# Designing a minibinder against ribosome-binding factor A

The target was ribosome-binding factor A from Flavobacteriales.

Target sequence: MDSQRQKKVSTLIKKDIGVIIDSFLRNRVFKGVLVSVTKVKTTSDLSQSKVFLSVFPSGKTTELLSFLVKNKFEIKRKFISLVRGQLRVMPEINFLIDDSLDYIEKIENVIKNGGENPIKK

Starting binder: SREAEEKELLRFLARNPKHMMAPILLRSVRYFKKEGFSIKVFEDLAKVVKASGDIKLYRKLEKVIKEN

In silico complex, binder last:
């Protein structure tokens, strides 16, 4: 049960941090490696945000996570510059791997049968 | 194997198209097409995008799939 502020912060981070991470990887030697921000969970006091990542190929996950953690300060700095004026206080960003597999069944149903797929999130 | 990579790529890209900005998604499709990934991967992705109701992205994706 998220407040309007938590939702706003999470949405802003989810959209903009993903763009920054993508740009950051493209300017480095990570060709053919993709990252997606699958969800963001922000604490009710807005002090911390968990940024969940999915990585392709999956064998690059540990290397990429390590790279992002090492460069967290620069990524945060670019994010703050991009969202200036939209956040009064910048939450601490923590990168985590999203290892859930629940989405696979939904994708396969859409492809195989044209079955109805929930259109949200 | 390439088949396994294709399956993994499809699952990654199709997981939730709303999570990726459209330019990033489209650029990724172009990149992997050049790398020799099967057109079926991208056709299946287009099915998922169309089912999500994002018709604007679907049309852009369809165009990129047909590029050579």
């Amino acid at each position: 049960m998220d407040s309007q502020r938590q939702k706003k912060v999470s949405t802003l981070i989810k959209k903009d941090i993903g763009v920054i991470i993508d740009s950051f990887l493209r300017n480095r030697v990570f060709k053919g490696v993709l990252v997606s921000v699958t969800k963001v969970k922000t604490t009710s006091d807005l002090s911390q945000s968990k940024v969940f990542l999915s990585v392709f190929p999956s064998g690059k996950t540990t290397e990429l996570l390590s790279f992002l953690v090492k460069n967290k300060f620069e990524i945060k700095r670019k994010f703050i510059s991009l969202v200036r004026g939209q956040l009064r206080v910048m939450p601490e960003i923590n990168f985590l791997i999203d290892d859930s597999l629940d989405y696979i069944e939904k994708i396969e149903n859409v492809i195989k049968n044209g079955g109805e797929n929930p259109i949200k999130k | 194997s390439r088949e396994a990579e294709e399956k993994e790529l499809l699952r990654f890209l199709a997981r939730n198209p709303k999570h990726m900005m459209a330019p990033i998604l489209l650029r990724s499709v172009r990149y992997f097409k050049k790398e020799g990934f099967s057109i079926k991967v991208f056709e299946d992705l287009a099915k998922v995008v169309k089912a999500s109701g994002d018709i604007k992205l679907y049309r852009k994706l369809e165009k990129v799939i047909k590029e050579n």

All structures and binding effects described here were predicted by computation, not measured.

## 1. M to W at position 21

Modelled with the target, the variant with M to W at position 21 seemed a weaker binder. This loop methionine had rested against target K15. Tryptophan found no lasting partner, and binder H19 lost its packing against target T38, suggesting that the rigid ring fitted poorly.

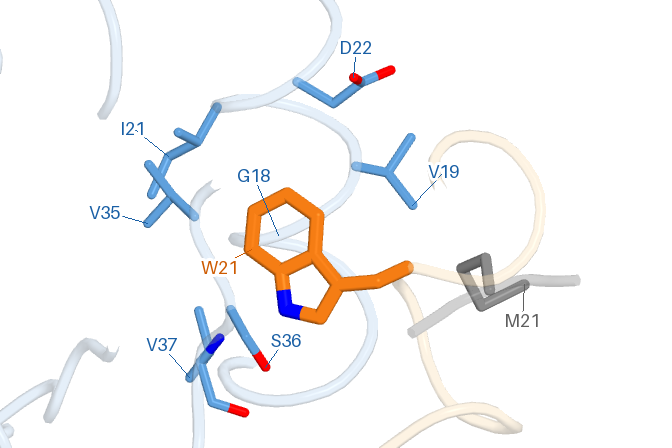
M to W at position 21 near target V19, D22 and V37, with the old side chain gray, the new one orange and target residues blue. Here and below, any dashes link polar atoms that lie close in one sampled model; the text counts only contacts that most of the models share.

## 2. I to L at position 24

Per the model, I to L at position 24 probably left recognition of the target intact. Both isomers lay against target D22 from helix 2, so the branching seemed unimportant. The parent sequence was kept.

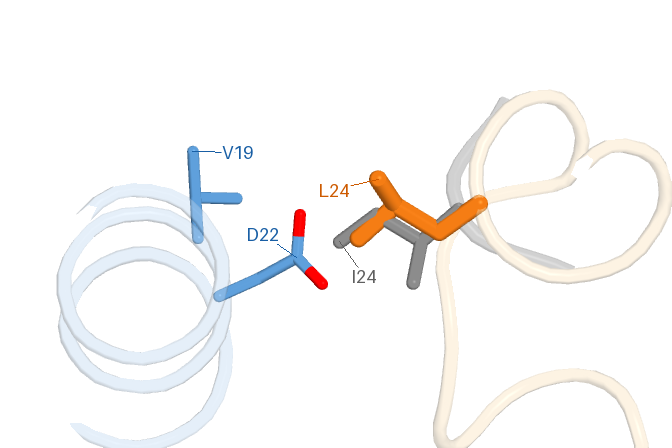
I to L at position 24, with target V19 and D22.

## 3. L to S at position 9

The variant with L to S at position 9 lost much of its predicted affinity. Leucine in helix 1 had covered target F56, and with serine the binder could not be placed reliably. A small polar group was probably a poor partner for that aromatic ring.

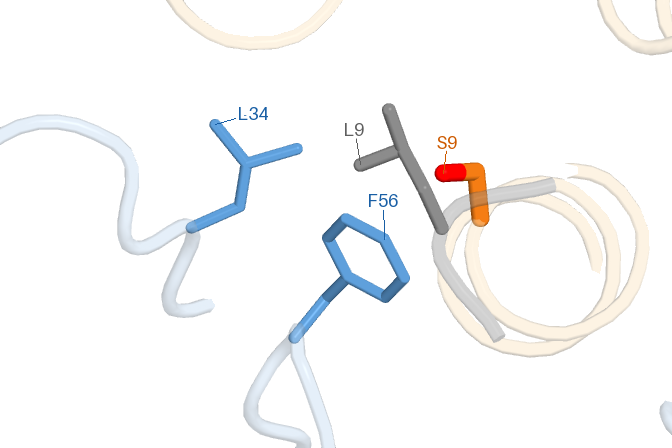
L to S at position 9, with target L34 and F56.

## 4. R to Q at position 15

With R to Q at position 15, predicted affinity fell far below that of the parent sequence. This helix 1 arginine had touched target T38 and Y103, formed a salt bridge with D98 and hydrogen-bonded to S100. Neutral glutamine kept none of these contacts. The binder moved, and its R11, F12 and H19 also lost contacts, suggesting that the charge had helped anchor it.

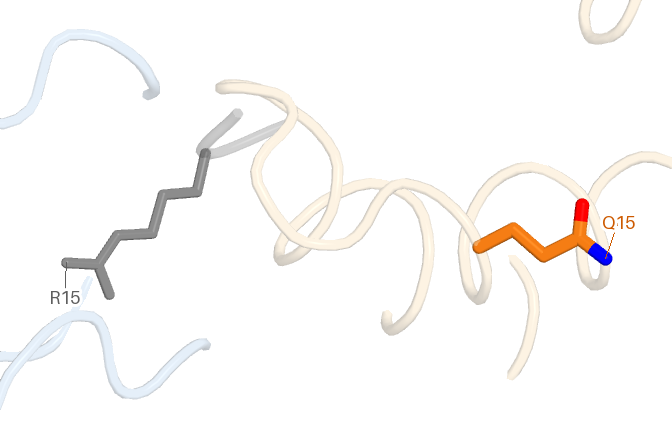
R to Q at position 15, with the old binder overlaid on the new pose.

## 5. N to Y at position 16

N to Y at position 16 appeared to leave the modelled binder about as potent as its parent. Asparagine in helix 1 had no consistent partner. Tyrosine only grazed target S36, while binder H19 stopped packing against target K14. The mutation was not retained.

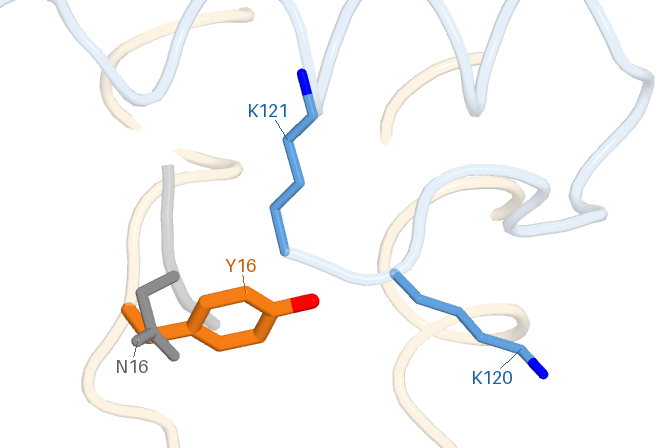
N to Y at position 16, with target K120 and K121.

## 6. R to W at position 11

After R to W at position 11, the complex was predicted to form more readily. Arginine in helix 1 had lain against target I104 and formed a salt bridge with E108. Tryptophan kept the I104 contact and hydrogen-bonded to E108. Its ring plausibly suited the hydrophobic neighbor while still offering a donor to the acid.

Binder E5 also gained contact with target F56, and binder K7 formed a salt bridge with target E108. This variant became the parent sequence.

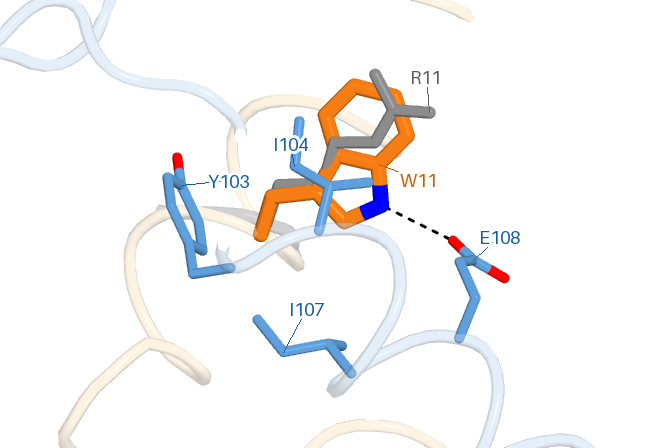
R to W at position 11, with target Y103, I104, I107 and E108.

## 7. A to E at position 14

The model of the variant with A to E at position 14 suggested a much weaker binder. Alanine in helix 1 had sat against target I107, a contact that glutamate did not hold. The binder settled differently: its N16 reached target S36, but its E5, K7 and L10 lost their partners. A larger, charged side chain probably could not fit against this hydrophobic surface.

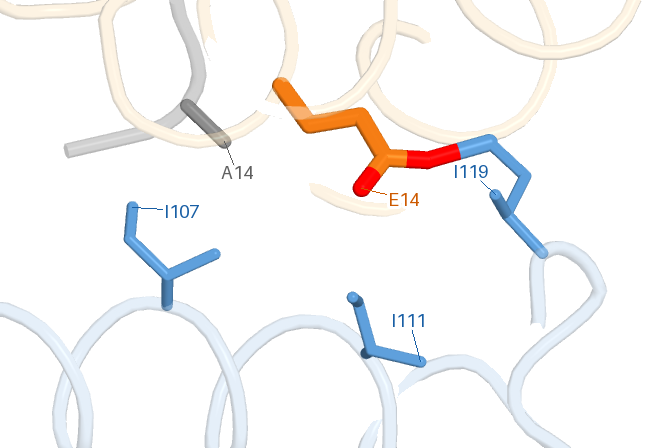
A to E at position 14, with target I107, I111 and I119.

## 8. K to Y at position 47

By prediction, K to Y at position 47 had little effect on recognition. Lysine in helix 3 had touched target G114, and tyrosine reached V110 as well. The extra contact brought no evident benefit, so the parent sequence stood.

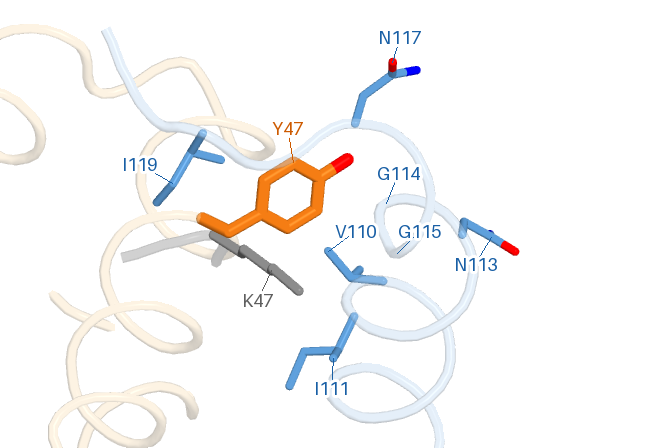
K to Y at position 47, with target V110, I111 and G114.

## 9. K to Y at position 7

The variant with K to Y at position 7 suffered a large loss of computed affinity. Lysine in helix 1 had paired with target E108, whereas tyrosine gave no trustworthy arrangement of the complex. Removing a positive charge near that acid may have contributed.

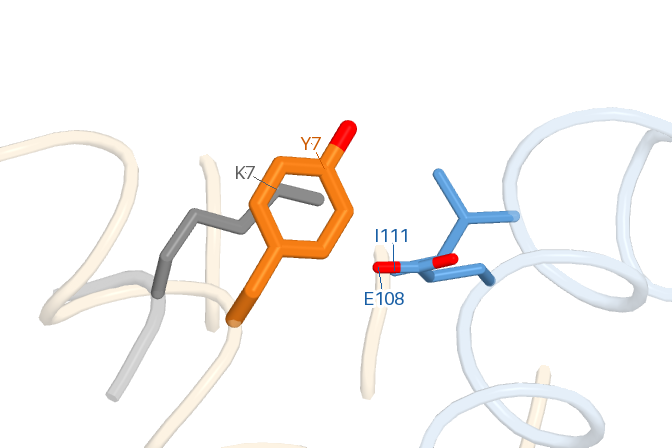
K to Y at position 7, with target E108 and I111.

## 10. R to V at position 15

R to V at position 15 diminished predicted affinity relative to the parent sequence. Valine touched target Y103 and I107 but gave up arginine's contacts with T38, D98 and S100. Binder E5 and K7 also lost their partners. Hydrophobic packing apparently could not replace the charge pair.

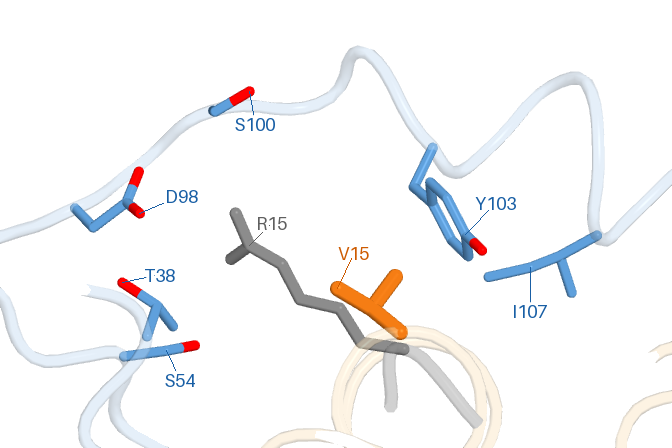
R to V at position 15, with target T38, D98, Y103 and I107.

## 11. A to L at position 14

A to L at position 14 appeared to make the modelled binder far less potent. Leucine still met target I107, and binder W11 gained target Y103, but the E5 and K7 contacts disappeared. Since both glutamate and leucine were costly here, limited space seemed a likelier cause than charge alone.

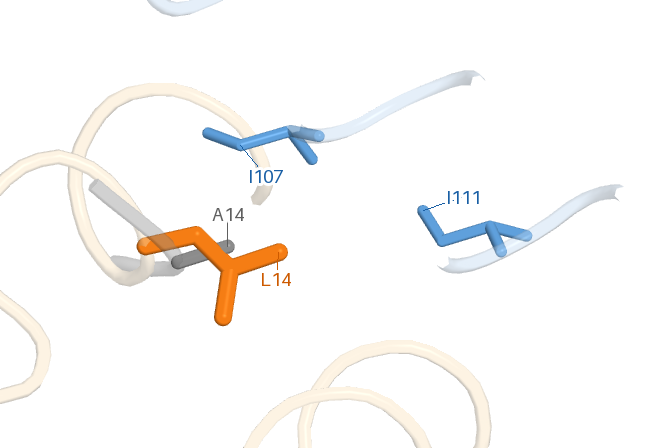
A to L at position 14, with target I107 and I111.

## 12. F to Y at position 12

With F to Y at position 12, the complex was expected to form much less readily. Phenylalanine in helix 1 had lain across the target's strands at L34, V35, S36, S54, V55 and F56. Tyrosine kept these contacts and added a hydrogen bond to the V35 backbone. However, binder E5 and K7 lost their partners, and binder I24 parted from target V19. Burying the hydroxyl may have cost more than its hydrogen bond returned.

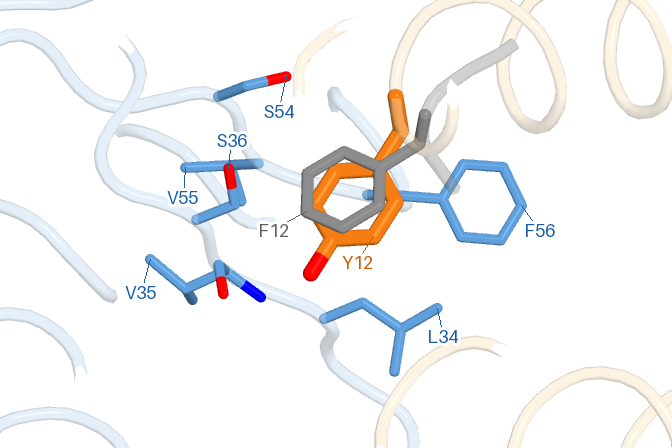
F to Y at position 12, with target L34, V35, S36, S54, V55 and F56.

## 13. K to M at position 7

In the model, the variant with K to M at position 7 seemed a far weaker binder. Methionine resembles lysine in shape but cannot form its salt bridge with target E108. As with tyrosine, the binder's placement became uncertain, which hinted that charge mattered here.

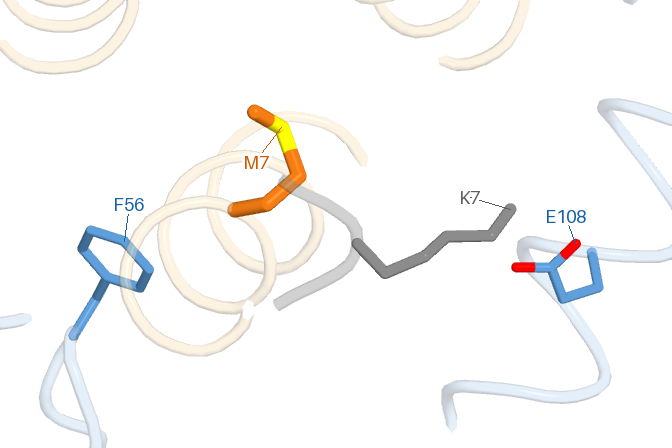
K to M at position 7, overlaid on the earlier design's pose, with target F56 and E108.

## 14. P to F at position 17

Per the model, P to F at position 17 probably enhanced recognition of the target. Neither residue engaged the target consistently, so direct contact did not explain the gain. Replacing proline may have relaxed this part of helix 1, as neighboring N16 now touched target S36 and hydrogen-bonded to S54.

The contacts of binder E5 with target F56 and binder K7 with target E108 were lost, so that salt bridge was apparently not indispensable. This variant became the parent sequence.

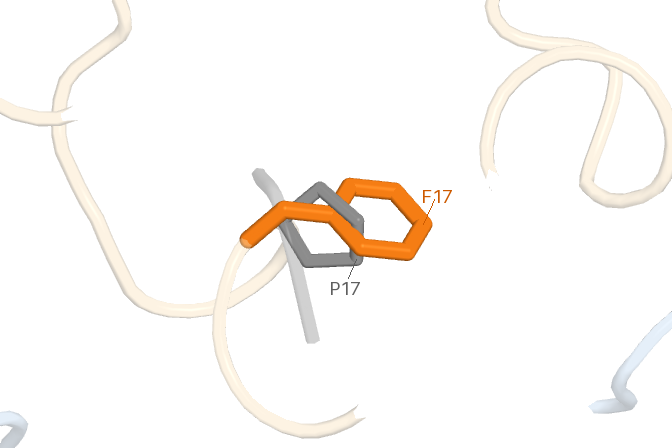
Close-up of P to F at position 17.

## 15. V to K at position 48

The variant with V to K at position 48 roughly kept its predicted affinity. Valine in helix 3 had touched target I111, while lysine had no regular partner. The binder shifted, and its L10, W11 and F12 each lost an interaction. The contacts did not explain why this cost so little. The mutation was not carried forward.

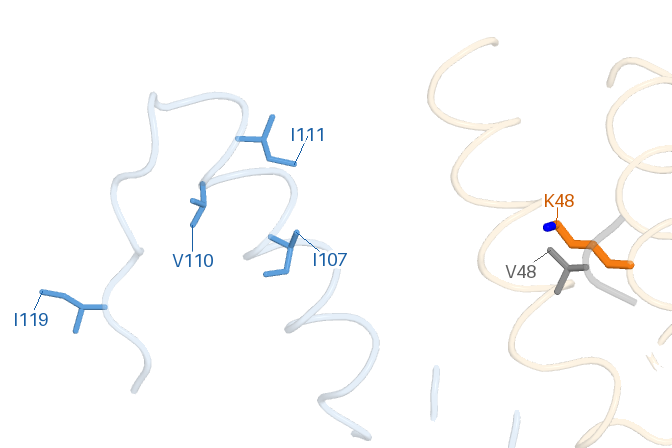
V to K at position 48, with target I107, V110 and I111.

## 16. E to Y at position 5

With E to Y at position 5, computed affinity stayed near that of the parent sequence. Glutamate, early in helix 1, had only brushed target F56, whereas tyrosine rested against F56 and P57. Added packing here seemed to matter little, and the parent was kept.

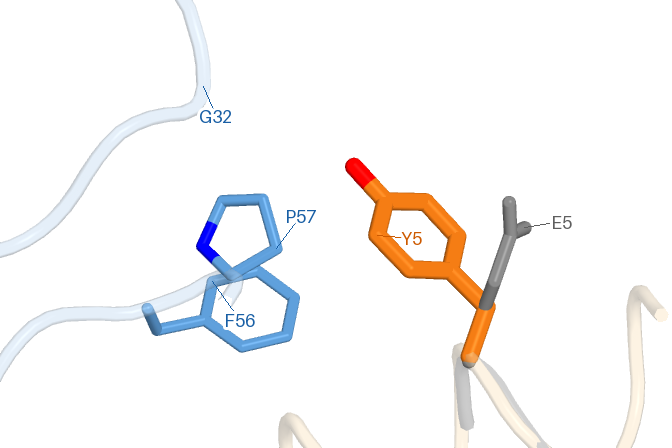
E to Y at position 5, with target G32, F56 and P57.

## 17. R to K at position 15

R to K at position 15 appeared to leave the modelled binder equally potent. Lysine lost the contact with target T38 but preserved the Y103 packing and the D98 salt bridge. Alongside the glutamine and valine variants, this pointed to positive charge as the key feature. The parent sequence kept its arginine.

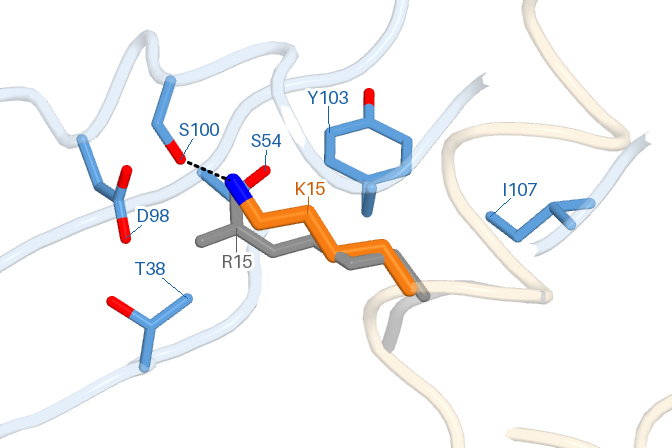
R to K at position 15, with target T38, D98 and Y103.

## The best design

The best design combined R to W at position 11 with P to F at position 17. It was predicted to bind far better than the starting binder, with a confidently modelled interface.

Final binder: SREAEEKELLWFLARNFKHMMAPILLRSVRYFKKEGFSIKVFEDLAKVVKASGDIKLYRKLEKVIKEN

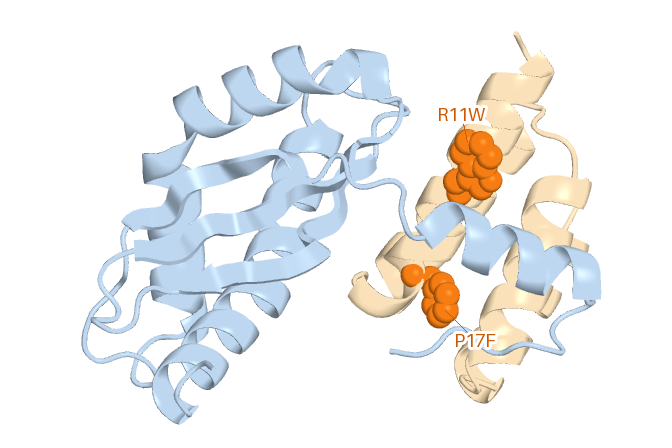
The final complex, with the target pale blue, the binder pale orange and side chains that differ from the start as orange spheres.

## What this target wanted from a binder

The predictions favored an interface carried mainly by helix 1. Binder position 9 needed a hydrophobic side chain against target F56, and position 12 needed phenylalanine across the target's strands. Tryptophan suited position 11, beside target I104 and E108. Position 14 favored small alanine against target I107, and position 15 a positive charge for target D98. Lysine was preferred at position 7, although its salt bridge was absent from the final model. Phenylalanine outperformed proline at position 17, probably indirectly.

The predictions argued against serine at position 9, a hydroxyl on the ring at 12, larger residues at 14, neutral residues at 7 or 15, and tryptophan at 21. The substitutions tried at positions 5, 16, 24, 47 and 48 made little difference, even when they added contacts. Helix 2 also lay against target D22, G32, L34 and F56, but its side chains went largely untested.